The target is the acyl carrier protein of Burkholderia ubonensis.

Target sequence: MVATLVRDLLVRFLKIDAGAVSDERPFFDLGMDSVSAVEFSDQLDACFALDLHVDTIFDYPSVASLTGYLLERLAAARAPHEPAGAAGQADAALPIDELSALLRQEMGDD

Starting antibody Fv, with heavy (H:) and light (L:) chains each numbered sequentially: VH: EVQLVESGGGLVQPGGSLRLSCAASGFSIRIGQIHWVRQAPGKGLEWVGWIYVPDGITDYADSVKGRFTISADTSKNTAYLQMNSLRAEDTAVYYCARGALSLSYWGQGTLVTVSS VL: DIQMTQSPSSLSASVGDRVTITCRASQDIHKLLAWYQQKPGKAPKLLIYSASKLESGVPSRFSGSGSGTDFTLTISSLQPEDFATYYCQQGLDSKLTFGQGTKVEIK

Predicted starting complex, target first:
């Protein structure tokens, strides 16, 4: 499900045909550059609320690699016993199913 | 935790060669980029070059192009800076760093002195 | 190559002062600018990336602004540990280039 979100966001962001994207194809082969990488990173962080560094796009430059990283980060965000003091905060990120629904609704109504 | 440790610095004569190592821990250099940045005594920072390890793509500052070569050995999780035809103006502390558009992690640096 | 020009070259300030350092790029670099702090005998430390985003663990008294060619690093209330040299760096192309540095000295 995370891979589908990443793919859908990528297609919308770069304004490319979905058939041009394979999970292993580097984003920079699809036309991403340094400027668009910063913008894409910001949109990913808005979706996942993981405080993603812009370097993430350069470290994990494909749908497959980025999805693997996001799954690790989402799993870590649910790890037991963060430092006390955020008792009113349940989670920093939306559930994956909710993110999928939001992304599909936005793409479908354009 | 991410750590970078440079080694291999020392005194070398003009025209000589030296190879610096950048040993990484806490991450795999198979992911992302390694940069080399140098600083002459009392001077500012000068970017030397980088390698994108997955593809082996490199680039260099004009001041060192043709004389310096960056490489990586993923089995040792180590990047290298091979310096040939050294000149007095190459005297500097050499840092390796990890990042892309900005450099989040730096080693402690290793001193290279080029002098007779 | 993209040239980065910092000003001033040095400044003297007291603890508690508001400090402003500027950086100008020779061409439009959008928001692809980083700021570093370096203390004597130490490696540089990233403070700000993407012109205005604070690196993890960096105190909120540091802030960055600007886009295009003109950028500013601000320290809202200078602390004793902030006396250091500061560098800007462009990240638009693969050849990262740094400004010449700004030394912030105690009074």

All structures and binding changes here are computed predictions, and none has been checked by experiment.

What happens when H:serine 102 goes to alanine and L:leucine 32 to arginine? The modelled interface deteriorates sharply, with no reliable pose, so the starting design remains the running best. H:Ser102 in CDR-H3 only grazes the target, whereas L:Leu32 in CDR-L1 packs against target Ser34 and Val38. A charge may suit that largely nonpolar spot poorly, though either swap could be responsible.

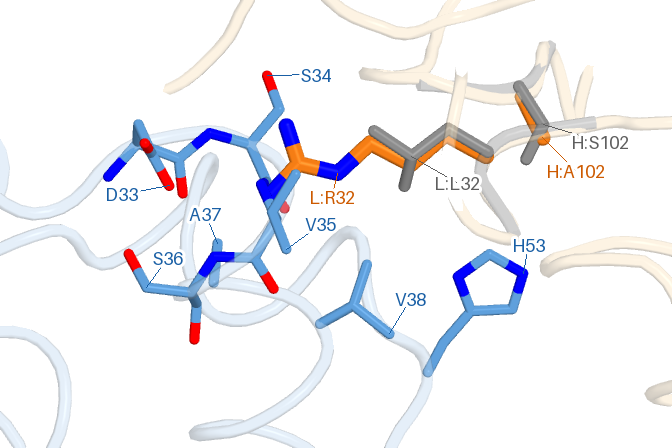
L:leucine 32 to arginine and H:serine 102 to alanine, overlaid on the earlier pose near target Ser34, Val35, Val38 and His53, with old side chains gray, new ones orange and target residues blue. In every panel, a dashed line is a polar contact in that particular model; only those that persist from model to model count as bonds in the text.

How does H:glutamine 33 to isoleucine fare with L:leucine 32 to phenylalanine? The pair is strongly disfavored by the calculation and is dropped. H:Gln33 in CDR-H1 only brushes target Phe58, and the variant cannot be placed with confidence. Phenylalanine keeps L:32 hydrophobic, but its ring may be too bulky beside target Val38.

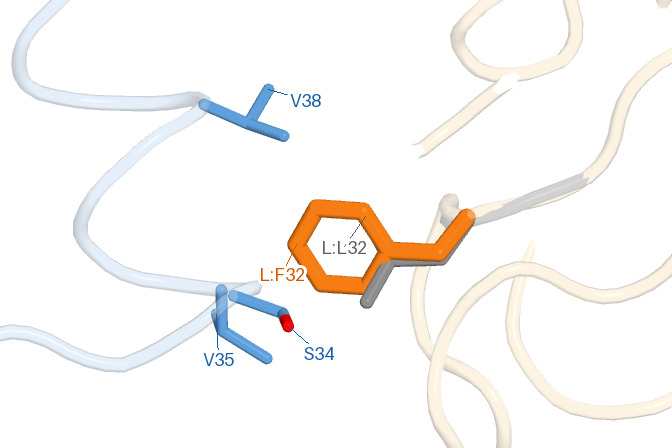
L:leucine 32 to phenylalanine, overlaid on the earlier pose beside target Ser34, Val35 and Val38.

What about H:serine 104 to threonine with L:glycine 91 to proline? This variant is predicted to bind much worse and is set aside. H:Ser104 lightly touches target His53 and Asp55, and L:Gly91 lightly touches target Ser34. No dependable pose emerges, perhaps because proline constrains the CDR-L3 backbone or threonine crowds CDR-H3.

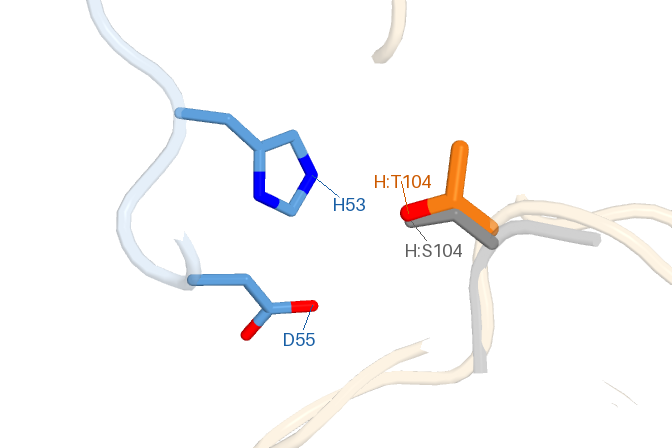
H:serine 104 to threonine, with target His53 and Asp55.

What does H:tyrosine 52 to arginine do alone? The modelled interaction gets stronger, making this the running best. In CDR-H2, the tyrosine skims target Phe58 and Pro61, while the arginine skims target Phe28. Such faint contacts do not explain the gain, although a positive charge may suit this acidic target.

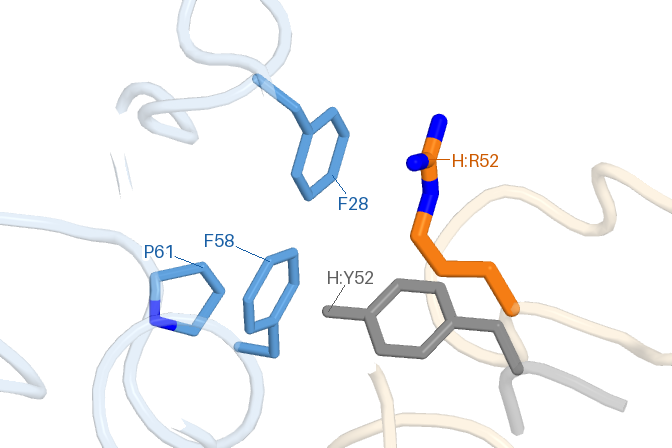
H:tyrosine 52 to arginine, with target Phe28, Phe58 and Pro61.

How does L:leucine 92 to serine compare? The score is essentially unchanged, and leucine stays. The backbone hydrogen bond from L:92 to target Ser34 fades to a light touch. Elsewhere, L:Lys53 loses its salt bridge to target Asp42 and L:Glu55 its hydrogen bond to target His53, while H:Ala100 gains packing on target Asp55, which may partly compensate.

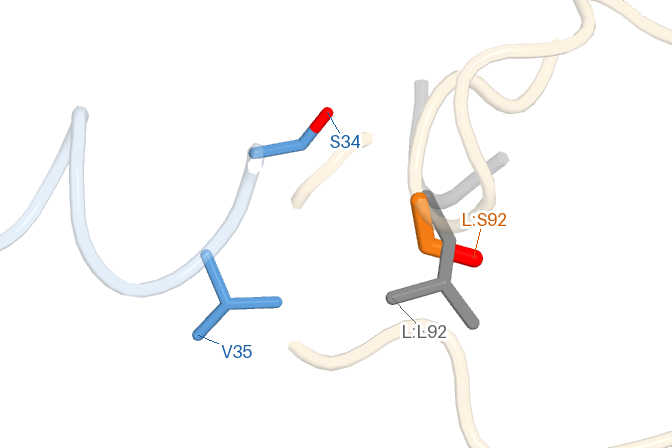
L:leucine 92 to serine, with target Ser34 and Val35.

What follows from H:glycine 99 to aspartate plus L:leucine 92 to alanine? The result is far inferior by the score, lacks a credible pose and is discarded. H:Gly99 lies just against target Asp55, so aspartate could bring like charges together. Since L:92 tolerates a small serine, suspicion leans toward the heavy-chain swap, without proof.

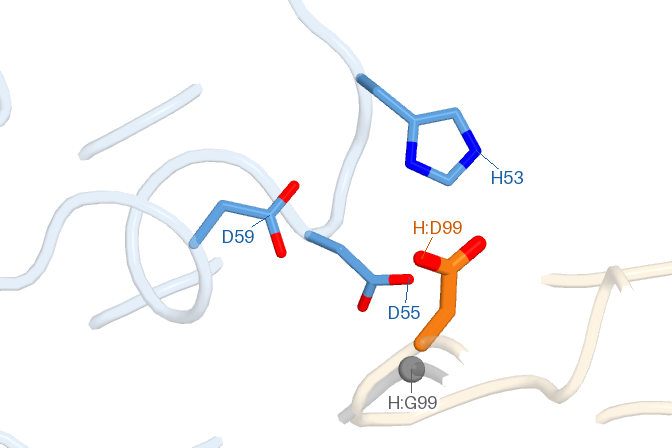
H:glycine 99 to aspartate, with target His53, Asp55 and Asp59.

What is the effect of L:glutamate 55 to leucine? The modelled interface deteriorates greatly, so glutamate is retained. This CDR-L2 residue hydrogen-bonds to His53 in a target loop, which leucine's side chain cannot do. The pose becomes uncertain after this single swap, suggesting that the histidine needs a polar partner.

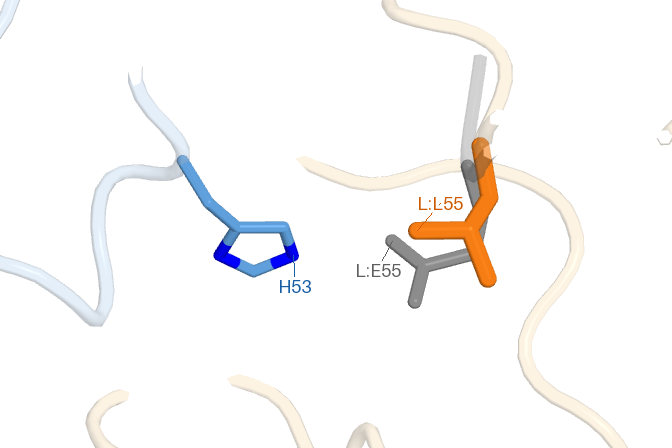
L:glutamate 55 to leucine, overlaid on the earlier pose beside target His53.

Where do H:arginine 52 to serine and L:glycine 91 to leucine lead? Predicted binding is much worse, no convincing pose remains, and neither is kept. The first swap removes the arginine near target Phe28. The second adds bulk where the glycine backbone hydrogen-bonds to target Ser34 in the running best, so both are plausible causes.

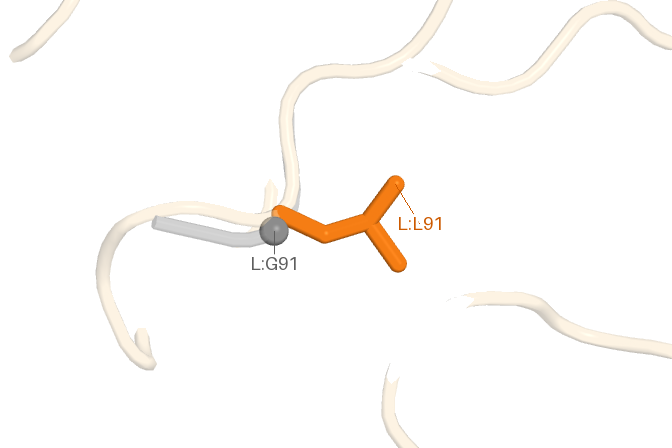
L:glycine 91 to leucine, with no target residue near enough to draw.

How does a trial of H:aspartate 55 to asparagine and H:leucine 101 to arginine turn out? The calculation heavily disfavors it, and the running best stands. H:Asp55 has no steady target contact, but H:Leu101 in CDR-H3 nestles against target Ser34, Val54 and Phe58. Burying a charge there could explain why no firm pose is found, though the swaps are not tested separately.

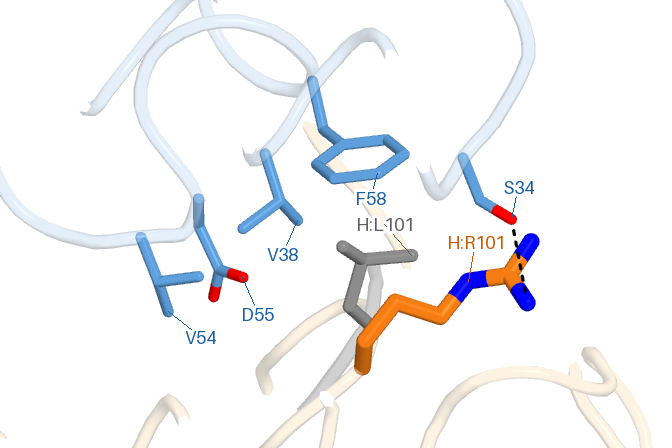
H:leucine 101 to arginine, with target Ser34, Val38, Val54, Asp55 and Phe58.

What if H:alanine 100 goes to leucine? The modelled interaction gets far weaker, and alanine stays. Its methyl group packs against target Phe58, whereas the leucine variant has no trustworthy pose. Both are hydrophobic, so the likely problem is lack of room.

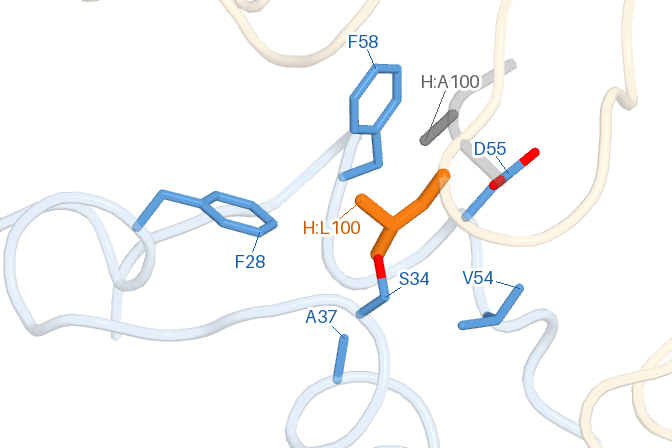
H:alanine 100 to leucine, with target Phe28, Val54, Asp55 and Phe58.

What comes of H:serine 104 to lysine together with L:glutamate 55 to leucine? The pair is markedly inferior by the score and is rejected, again without a reliable pose. The L:55 swap removes the side chain that bonds to target His53 and is damaging alone. Little can therefore be learned about lysine near target Asp55.

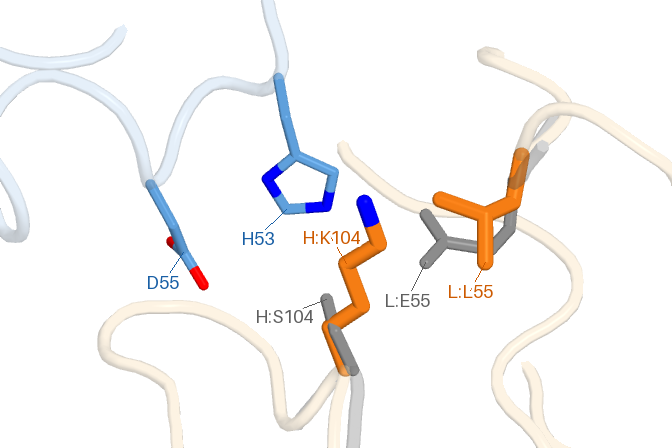
H:serine 104 to lysine and L:glutamate 55 to leucine, with target His53 and Asp55.

How do L:lysine 31 to arginine and L:leucine 32 to isoleucine perform? The modelled interface improves, and both enter the running best. L:Lys31 has no lasting contact, but arginine forms a salt bridge with Asp42 on a target helix. Isoleucine preserves leucine's packing on target Ser34, Val35 and Val38. The new bridge is the likelier source of the gain, though neither swap is isolated.

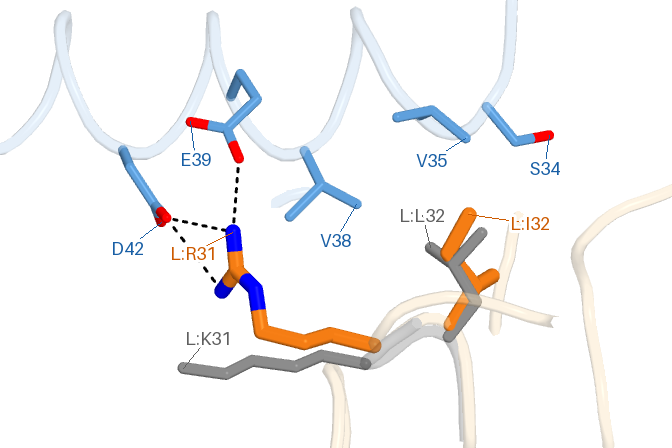
L:lysine 31 to arginine and L:leucine 32 to isoleucine, with target Ser34, Val35, Val38 and Asp42.

What results from H:glycine 99 to leucine with L:glutamate 55 to aspartate? The variant is predicted to bind far worse and is not carried forward. With no dependable pose, the cause is open. Leucine may crowd target Asp55, while aspartate keeps the charge at L:55 but may be too short to reach target His53.

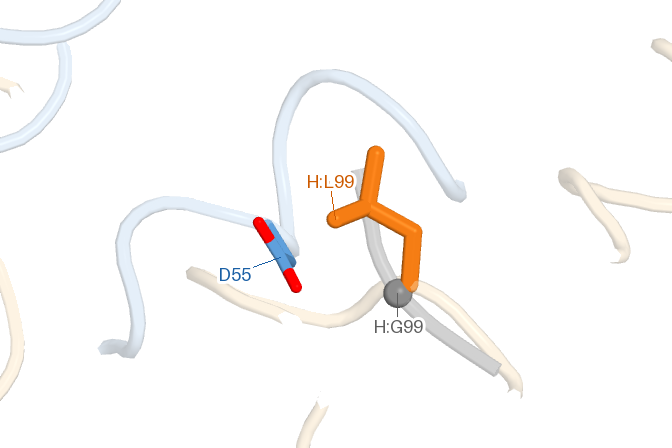
H:glycine 99 to leucine, overlaid on the earlier pose beside target Asp55.

What about L:tyrosine 49 to asparagine alongside L:leucine 92 to phenylalanine? The calculation shows no clear preference, so the running best is unchanged. The framework tyrosine packs on target His53 and Val54, which asparagine only grazes. L:Phe92 keeps the backbone bond to target Ser34 and gains packing on target Val35 as L:Ile32 loses it. Gains and losses may cancel.

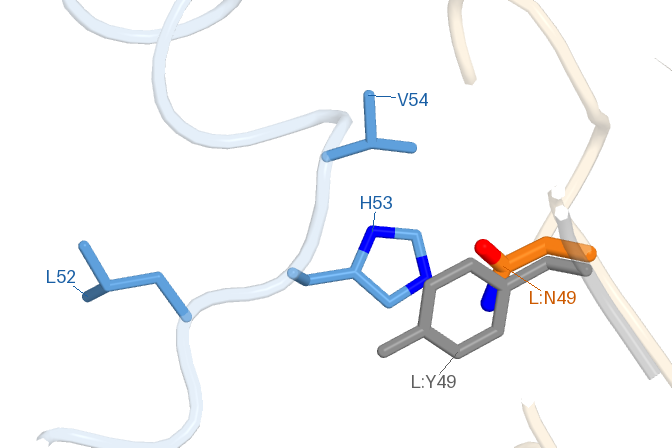
L:tyrosine 49 to asparagine, with target Leu52, His53 and Val54.

What happens with H:isoleucine 57 to valine and L:serine 50 to threonine? The pair is favored by the calculation and joins the running best. L:Ser50 in CDR-L2 only skirts target Val38 and Val54, whereas threonine, with its extra methyl, packs on Val38. Neither residue at H:57 contacts the target steadily, but nearby H:Arg52 now packs on target Phe28, so either swap may contribute.

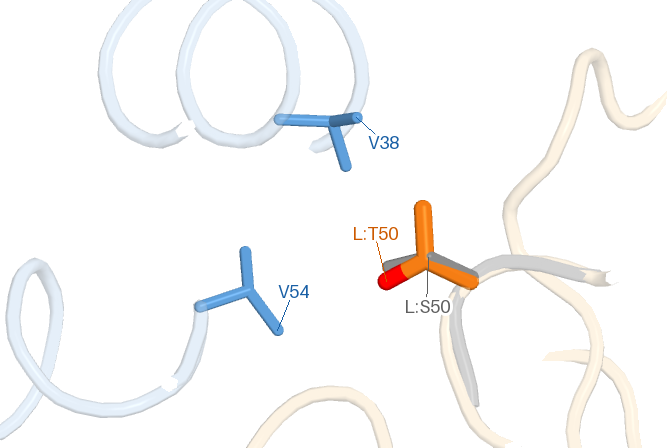
L:serine 50 to threonine, with target Val38 and Val54.

How does H:aspartate 55 to methionine fare? The modelled interaction weakens greatly, and aspartate is kept. It only brushes target Phe28, and methionine makes no steady contact, but the swap also costs H:Arg52 its packing on Phe28. The aspartate may help position the arginine or shape CDR-H2.

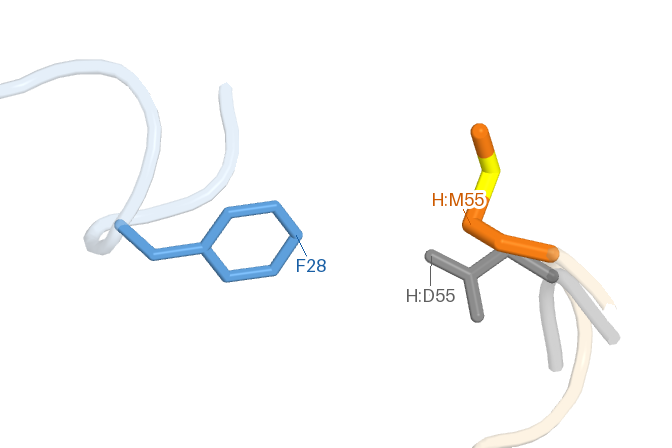
H:aspartate 55 to methionine, with target Phe28.

What do L:arginine 31 to leucine and L:threonine 50 to methionine bring? The modelled interface deteriorates badly, and both are dropped. Leucine loses the salt bridge to target Asp42. Methionine packs on target Val54 as well as Val38, but L:Ile32 loses its packing on target Val35 and Val38, and H:Leu101 on target Ser34. The longer side chain may be displacing its neighbors.

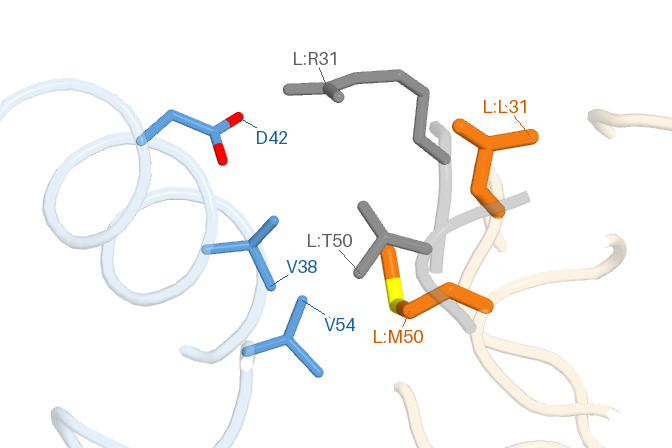
L:arginine 31 to leucine and L:threonine 50 to methionine, with target Val38, Asp42 and Val54.

What is the outcome of H:glutamine 33 to arginine with H:arginine 98 to lysine? Predicted binding stays about level, and the running best is retained. H:33 still only brushes target Phe58, and lysine at H:98 preserves the CDR-H3 salt bridge to target Asp59. Either positive side chain seems able to serve there.

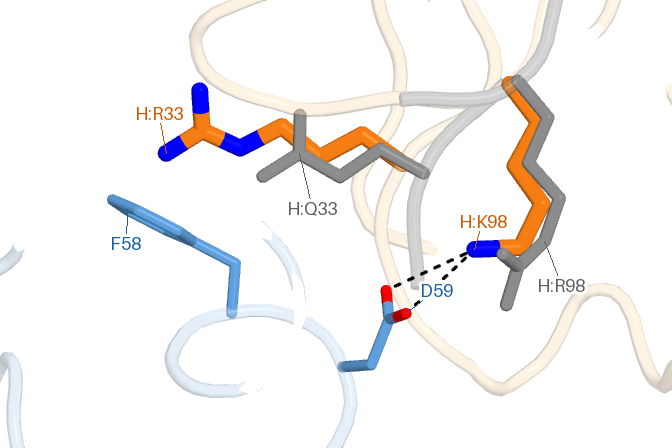
H:glutamine 33 to arginine and H:arginine 98 to lysine, with target Phe58 and Asp59.

The best design overall carries H:Arg52, H:Val57, L:Arg31, L:Ile32 and L:Thr50. It is predicted to bind far better than the start, with a confidently modelled interface.

Its sequence is: VH: EVQLVESGGGLVQPGGSLRLSCAASGFSIRIGQIHWVRQAPGKGLEWVGWIRVPDGVTDYADSVKGRFTISADTSKNTAYLQMNSLRAEDTAVYYCARGALSLSYWGQGTLVTVSS VL: DIQMTQSPSSLSASVGDRVTITCRASQDIHRILAWYQQKPGKAPKLLIYTASKLESGVPSRFSGSGSGTDFTLTISSLQPEDFATYYCQQGLDSKLTFGQGTKVEIK

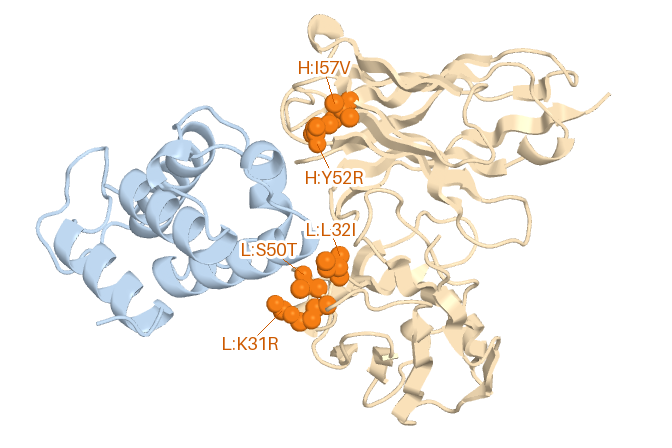
The whole final complex, with the target pale blue, the binder pale orange and side chains changed from the start as orange spheres.

Against this target, the predictions favor closely fitting, modest side chains on the nonpolar helical surface. H:Ala100 and H:Leu101 cover target Phe58 and make backbone hydrogen bonds to target Asp55, while L:Ile32 and L:Thr50 cover target Val38. Around them, the predictions favor positive partners for the target's acids: L:Arg31 and L:Lys53 for Asp42, and arginine or lysine at H:98 for Asp59. They also favor L:Glu55 facing target His53, and H:Arg52 against target Phe28 with H:Asp55 nearby. L:92, which bonds to target Ser34 through its backbone, is more forgiving.

The clearest things to avoid are leucine's bulk at H:100 and hydrophobic replacements for L:Glu55 or H:Asp55. On the weaker evidence of paired swaps, the predictions also favor keeping glycine at H:99 and L:91, and avoiding arginine at H:101 and arginine or phenylalanine at L:32.